Side-chain choices in a minibinder against an RNA-directed RNA polymerase

The target is an RNA-directed RNA polymerase, or possibly one domain of it, with this sequence: MNYKITKNDIKLNWHDLLWGYEHHFLGWKDVVNYANKKIIEESNYDESVIELSMIDKTTTFKIEKLLKNIVKEERFYHTDKWLYIILLDLFNKRDELDDPLGKVEEIYENFDYPEEIESFVRYMPNTDDYDPSKHTYEENINRLYSKWENYLISKKEKFID

The binder is a helical miniprotein of 87 residues, which starts as: MTKKQYELKKLELTSKIEGALRVQKRVDQYLVQQVKNILKMAKSLEEAAKQIAEAYEFHEEIQARLQKKLDKNIEELIKVVEDEARS

Predicted starting complex, target first:
């Protein structure tokens, strides 16, 4: 899935950047810009960070190796941060989209069916006593958007800062 | 691939396979719920039949996407195991 983020105010570390680049949520220019920012902010420059800052459209094939040299992580990467970033961006621009709940379905499927967002996936059964047959279509849709928003509110403190 | 990298990749893929199977079961449950609700609420048998056909078509589309994802993860797991056996 190639989802282009319109705005991201959430701080990324190098592992977030590697994962986002590998999964096409970030482009090569995003990586170069991040590297340049790190060079300005830090007095001790890692050689791989310098090489990343010098990437152009003909040398993008180097990016993954350079990022892996910097990250050196053998730990599992938890995707919940990127899941939040994408769902927040999508929610904020939902009025510009033809079918925002359809995009939620795509995200759900591409993130390998994360249980934390199932309550606002249109084709998943309710786990509570809510009966959709006793409500209008509009009421059922509004409920999904409310659950989406509540998810974002509940996760905000985990990823802001 | 190191042994640690192999074990991590294996865990990742088996978790994705387990997740897809869990969702397949729940999507089946959703269809059953939809059919029961349609039969309860429809104004006529003709309307019920039309709505059940539509629900089933939607269900088939979702299950087809789930199956493709499951097949891809199983294929990748097979490759990962084969590559490790050769190393």
């Amino acid at each position: 899935m190639n989802y282009k983020i319109t705005k991201n105010d959430i701080k990324l570390n190098w592992h977030d950047l590697l994962w986002g680049y590998e999964h096409h949520f970030l482009g090569w220019k995003d990586v170069v810009n991040y590297a340049n920012k790190k060079i300005i902010e830090e007095s001790n420059y890692d050689e791989s960070v310098i090489e990343l800052s010098m990437i152009d459209k003909t040398t993008t094939f180097k990016i993954e190796k350079l990022l892996k040299n910097i990250v050196k992580e053998e730990r599992f990467y938890h995707t919940d941060k990127w899941l939040y970033i994408i769902l927040l961006d999508l929610f904020n621009k939902r009025d510009e989209l033809d079918d925002p709940l359809g995009k939620v379905e795509e995200i759900y499927e591409n993130f390998d069916y994360p249980e934390e967002i199932e309550s606002f996936v249109r084709y998943m059964p309710n786990t509570d006593d809510y009966d959709p047959s006793k409500h209008t279509y509009e009421e059922n849709i509004n409920r999904l958007y409310s659950k989406w928003e509540n998810y974002l509110i509940s996760k905000k403190e985990k990823f802001i800062d | 691939m190191t042994k640690k990298q192999y074990e991590l990749k294996k865990l990742e893929l088996t978790s994705k396979i387990e997740g897809a199977l869990r969702v397949q079961k729940r999507v089946d449950q959703y269809l059953v719920q939809q059919v029961k609700n349609i039969l309860k609420m429809a104004k006529s048998l003709e309307e019920a039949a039309k709505q059940i056909a539509e629900a089933y078509e939607f269900h088939e589309e979702i299950q087809a996407r789930l199956q493709k994802k499951l097949d891809k993860n199983i294929e990748e797991l097979i490759k990962v195991v084969e590559d490790e056996a050769r190393s």

The site on the target includes helical residues such as Y108, E109, E115 and E118, along with loop stretches at E73 to F76, D112 to P114, R122 to T127 and D131 to S133. All structures and binding effects here are computed, and would need experiments to confirm them. Each variant edits the incumbent, the best binder so far, and is compared with it.

Binder L66, in helix 2, rests against target Y113. Does L66I improve binding, or is it a liability? It greatly improves predicted binding, and the variant becomes the incumbent. Isoleucine meets the same tyrosine, while binder M41 gains contact with target S133 and binder R26 loses its hydrogen bond to the backbone of target P125. Branching nearer the backbone may fit the ring better, though the contacts hardly explain so large a gain.

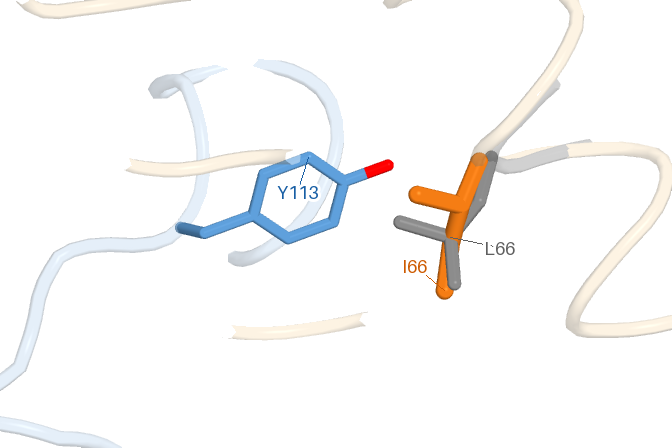
L66I beside target Y113, with the old side chain in gray, the new one in orange and the target in blue. In every panel, a dashed line is a polar contact in that particular model; the discussion ignores those that don't recur across predictions.

Binder R22, in helix 1, hydrogen-bonds to the backbone of target Y113, leans on E115 and forms a salt bridge with E118. Does binding drop with R22F? Yes, it is predicted to drop. Phenylalanine finds no lasting contact, probably because its ring offers this acidic patch neither a charge nor a hydrogen-bond donor.

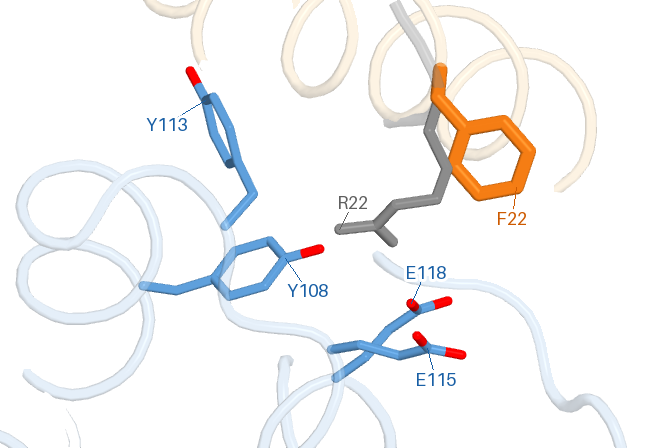
R22F with target Y108, Y113, E115 and E118.

Binder Y30, in helix 1, lies across target Y123, M124 and P125 and hydrogen-bonds to the backbone of R122. Is Y30S a good idea or a bad one? Neither, really: modelled binding holds steady, and the incumbent stays. Serine still touches P125 and bonds to the backbone of Y123, which may offset the loss of the ring.

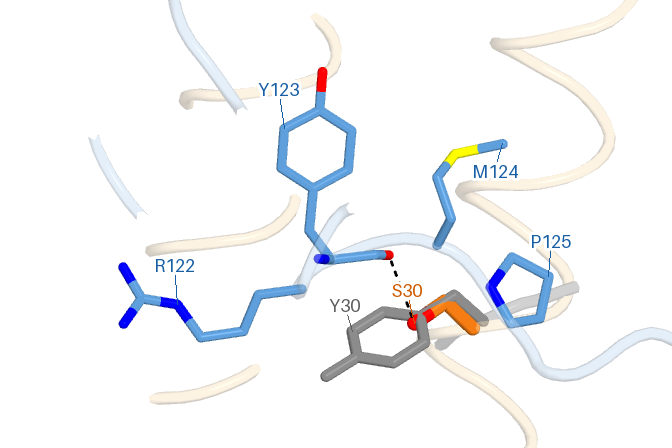
Y30S with target R122 through P125.

Would R22H help or hurt, replacing the arginine that engages target Y113, E115 and E118? It is a predicted liability. Histidine makes no stable contact with the target. Although it can donate hydrogen bonds, it is shorter and mostly uncharged, so it is likely a poor partner for E118.

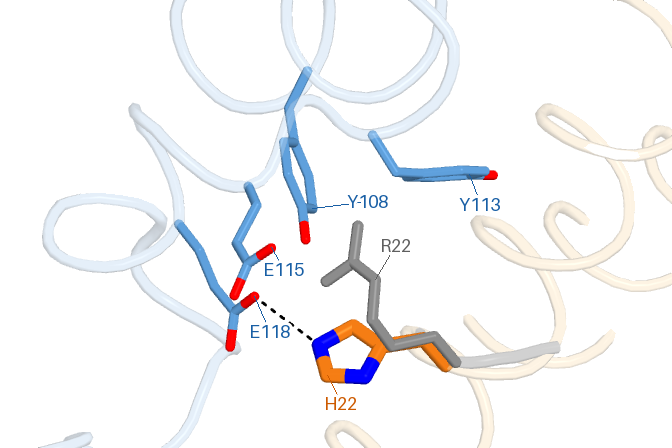
R22H with target Y108, Y113, E115 and E118.

Binder G19, in helix 1, only grazes target Y113. Judge G19L: does binding drop? Yes, computed binding falls steeply. Leucine merely brushes target D112, and binder R22 loses its hold on the Y113 backbone and its packing against target E115. The glycine seems to mark a close approach, where added bulk disturbs neighboring contacts.

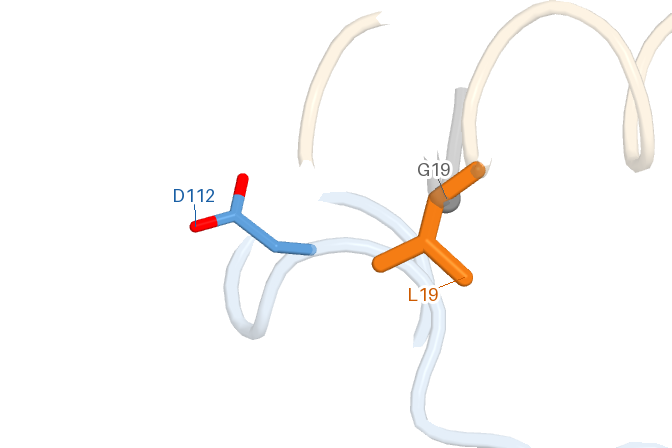
G19L with target D112.

Binder I66 sits against target Y113, so how about the aromatic edit I66F? Expected affinity falls. Phenylalanine reaches target E109 and Y123 as well as Y113, but binder K69 comes away from Y113 and binder K40 loses its hydrogen bond to target S133. The ring may be too bulky to let its neighbors settle, even though it touches more of the target.

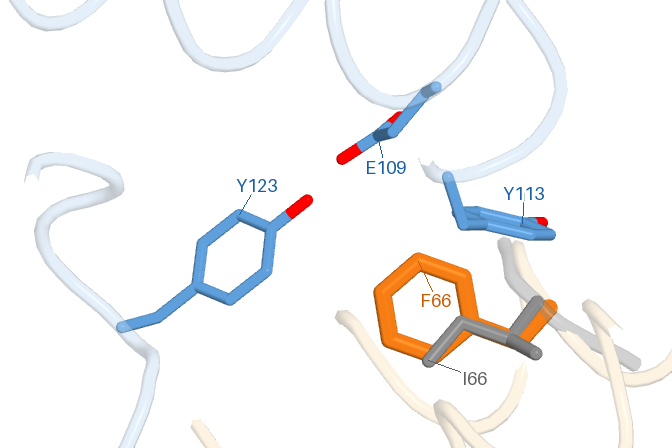
I66F with target E109, Y113 and Y123.

Does R22N, an amide in place of the arginine that meets target Y113, E115 and E118, improve binding? No, it weakens predicted binding. Asparagine, like phenylalanine and histidine, holds no steady contact. Together these variants suggest that the position depends on arginine's combination of reach, charge and hydrogen bonding.

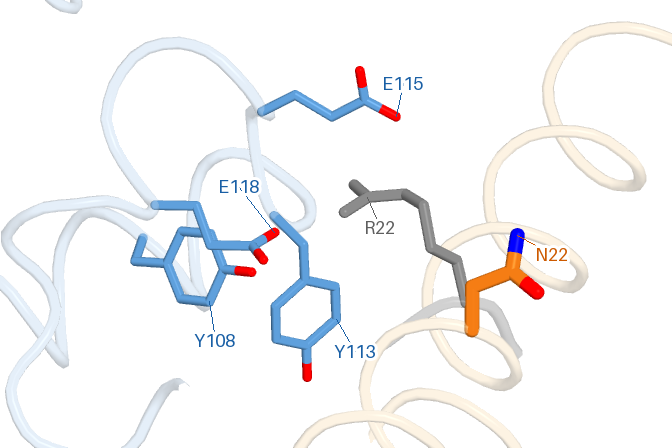
R22N with target Y108, Y113, E115 and E118.

Binder K16, in helix 1, lies against target D112 and forms a salt bridge with it. Does binding suffer with K16Y? Yes, the predicted loss is large. Tyrosine still touches D112 but cannot pair with its charge, which is the likeliest cause. Binder K40 and M41 also lose contacts with target S133, as does binder K69 with target Y113.

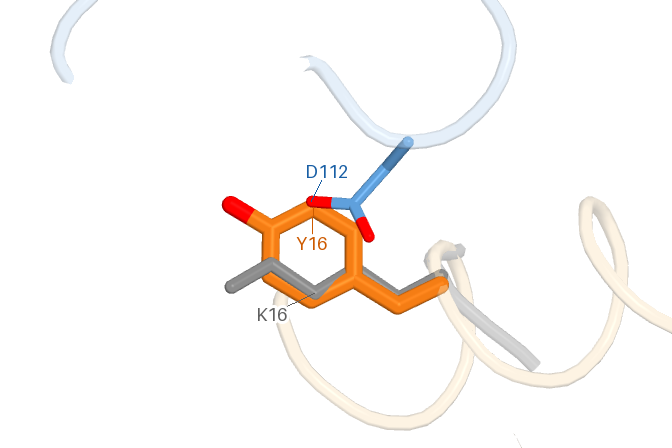
K16Y with target D112.

Binder N37, late in helix 1, touches target S133. Good idea or bad idea, N37L? A good one: predicted affinity rises, and the edit joins L66I in the incumbent. Leucine covers target P132 as well as S133, while binder Q33 now meets target P125 and hydrogen-bonds to the backbone of N126. Proline's nonpolar ring plausibly suits leucine better than it suits an amide.

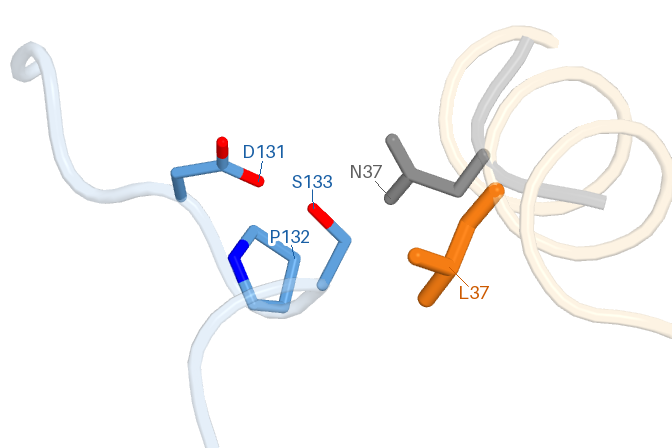
N37L with target D131, P132 and S133.

Binder V23, in helix 1, nestles against target Y108 and Y113. Is trimming it with V23A a gain or a liability? It improves modelled binding and is carried forward. Alanine keeps only Y113, but binder V27 reaches target M124, and binder L8 and L11 take over from E12 against target F76. A smaller side chain may let the whole helix seat better.

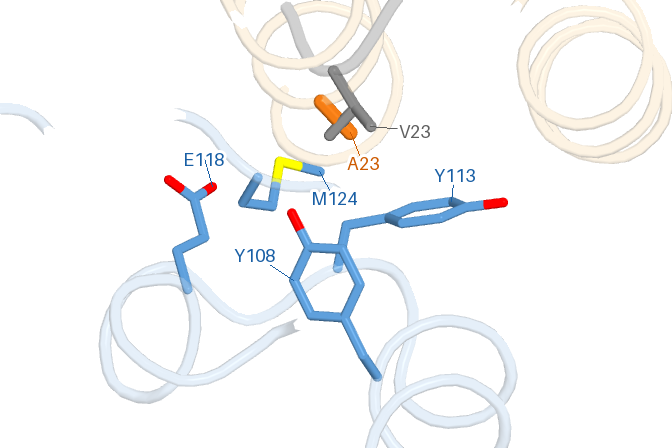
V23A with target Y108, Y113, E118 and M124.

Binder E12, in helix 1, now only skims target F76. Does binding drop with E12M? No, it is predicted to hold steady, and E12 stays. Methionine could suit an aromatic neighbor, but it too makes only glancing contact, apparently too little to matter.

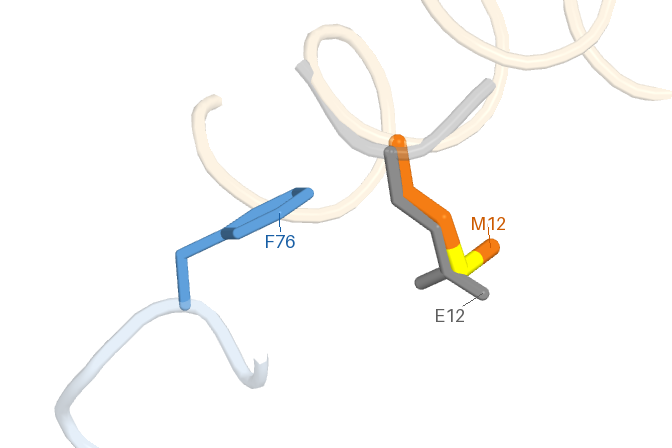
E12M with target F76.

Binder K4, near the start of helix 1, has faint contact with target E74. Is K4M worth making? Computed binding is about the same, so the edit is left behind. Methionine does settle against E74, but a nonpolar chain probably gains little from a glutamate at the rim of the site.

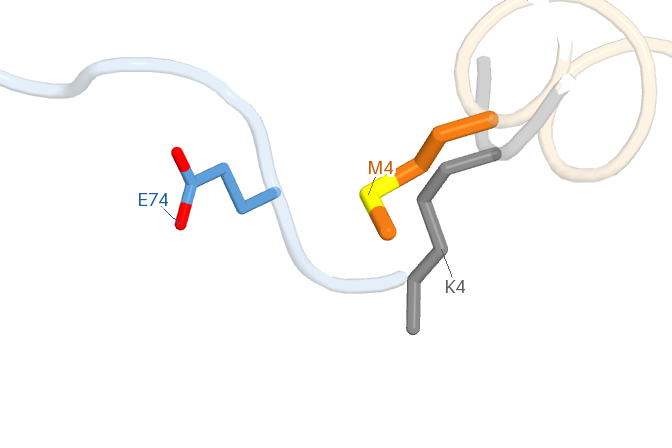
K4M with target E74.

Binder R65, in helix 2, forms a salt bridge with target E109. Does R65K help or hurt? Neither; it is neutral in the prediction, and R65 remains. Lysine keeps the charge but only brushes target E109 and Y113, which suggests that this salt bridge contributes little.

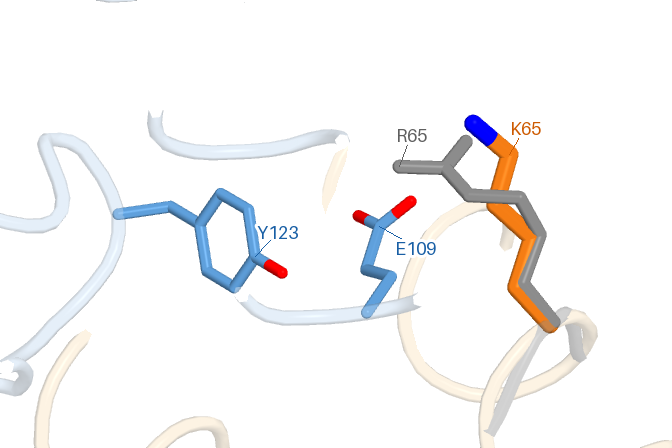
R65K with target E109 and Y123.

Binder T14, in helix 1, has no lasting contact with the target. Does T14I cost any binding? No, expected binding is about level, and the incumbent stands. Binder R22 gains a salt bridge with target E115, but isoleucine itself stays off the target, consistent with a position outside the interface.

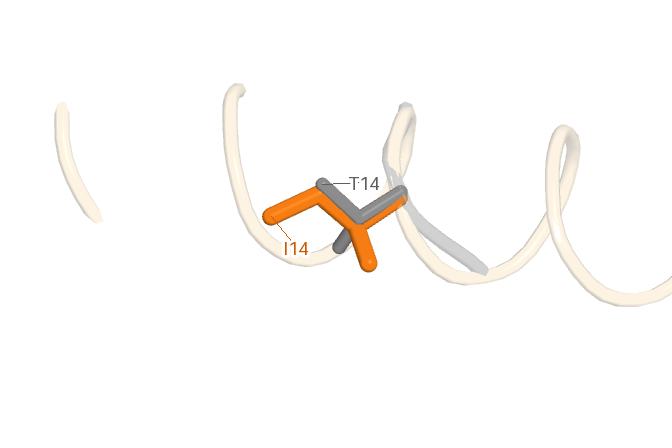
T14I, with no target residue near enough to draw.

Binder K40, in helix 1, forms a salt bridge with target D131 and both touches and hydrogen-bonds to S133. Is K40N a good move or a bad one? Neither: predicted affinity hardly moves, and lysine stays. Asparagine keeps the S133 hydrogen bond without the bridge, and binder Q5 gains a hydrogen bond to target E74. The bridge may be exposed to water and so worth little.

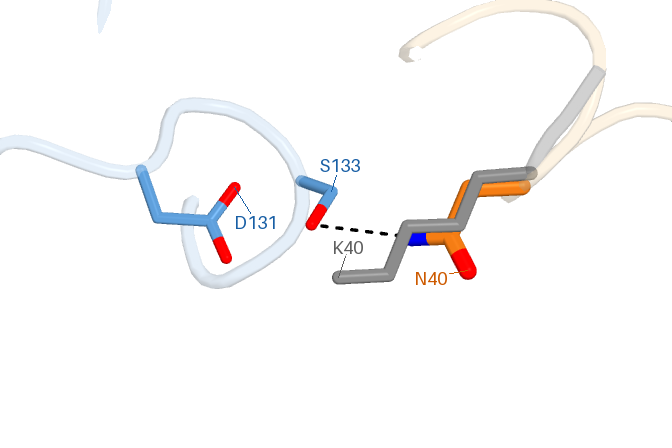
K40N with target D131 and S133.

Does K40H, at that same contact with target D131 and S133, improve binding? It too is computed to be neutral and is not kept. Histidine scarcely reaches S133, so even the hydrogen bond looks dispensable.

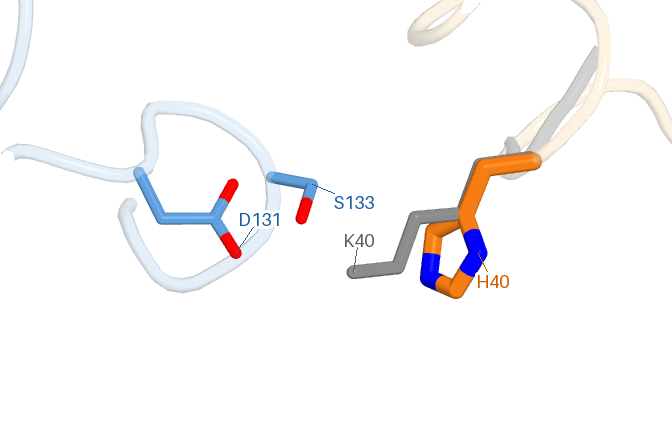
K40H with target D131 and S133.

Binder V27, in helix 1, presses against target Y123 and M124. Judge the bulkier V27Y: does binding drop? No, modelled binding holds, and the incumbent is unchanged. Tyrosine adds target Y108, but binder L37, K40 and I62 lose packing against target P132, S133 and Y123, respectively. The gains and losses may cancel.

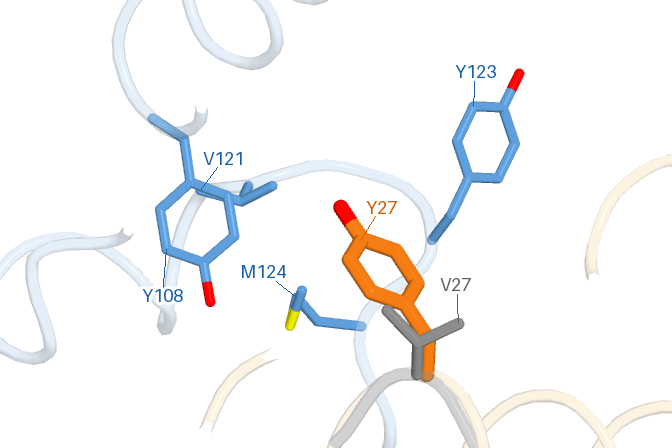
V27Y with target Y108, V121, Y123 and M124.

Binder Y30 spans target Y123, M124 and P125. What about Y30M, good or bad? Neither, as predicted binding stays about the same, and tyrosine remains. Methionine covers the same residues. As with serine, it appears that this loop does not require an aromatic partner here.

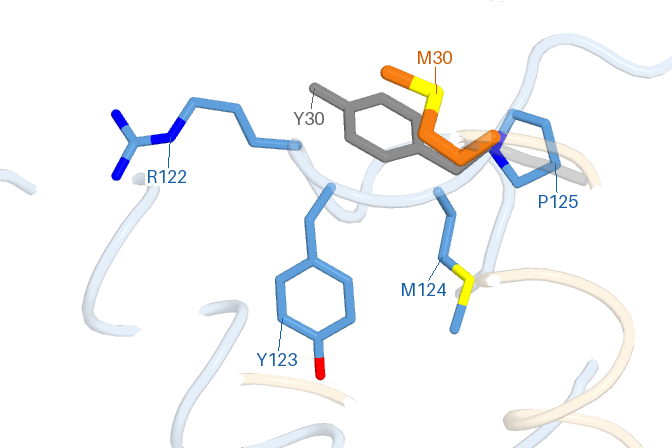
Y30M with target R122 through P125.

The best design overall carries L66I, N37L and V23A. It has a confidently modelled interface and is predicted to bind far better than the start. Its sequence is: MTKKQYELKKLELTSKIEGALRAQKRVDQYLVQQVKLILKMAKSLEEAAKQIAEAYEFHEEIQARIQKKLDKNIEELIKVVEDEARS

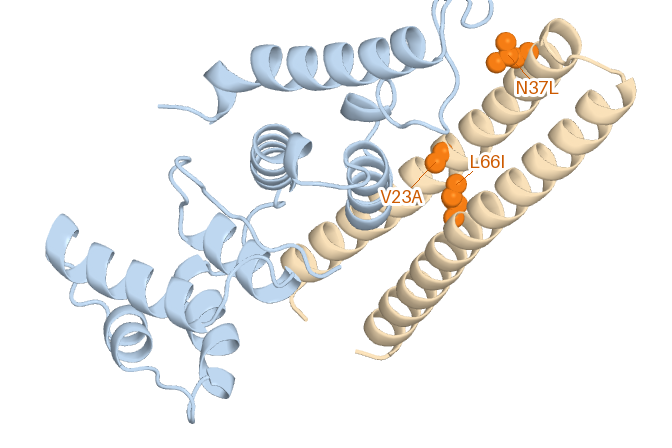
The final complex, with the target in pale blue, the binder in pale orange and the side chains changed by L66I, N37L and V23A as orange spheres.

The predictions favor a binder that brings long, positive side chains to the target's acidic center: K16 for target D112, and R22 for target E118 and the Y113 backbone. Around target Y113 they favor a close fit, with glycine at binder position 19, alanine at 23 and isoleucine at 66. Farther along, leucine at 37 suits target P132 and S133, while binder positions 27 and 30 cover the target's Y123 to P125 loop with some freedom of size.

Binder positions 4, 12, 14, 40 and 65 are predicted to tolerate the edits tried without benefiting from them. The changes to avoid, by these predictions, are removing the positive side chain at 16 or 22, adding bulk at 19, and placing a large ring at 66.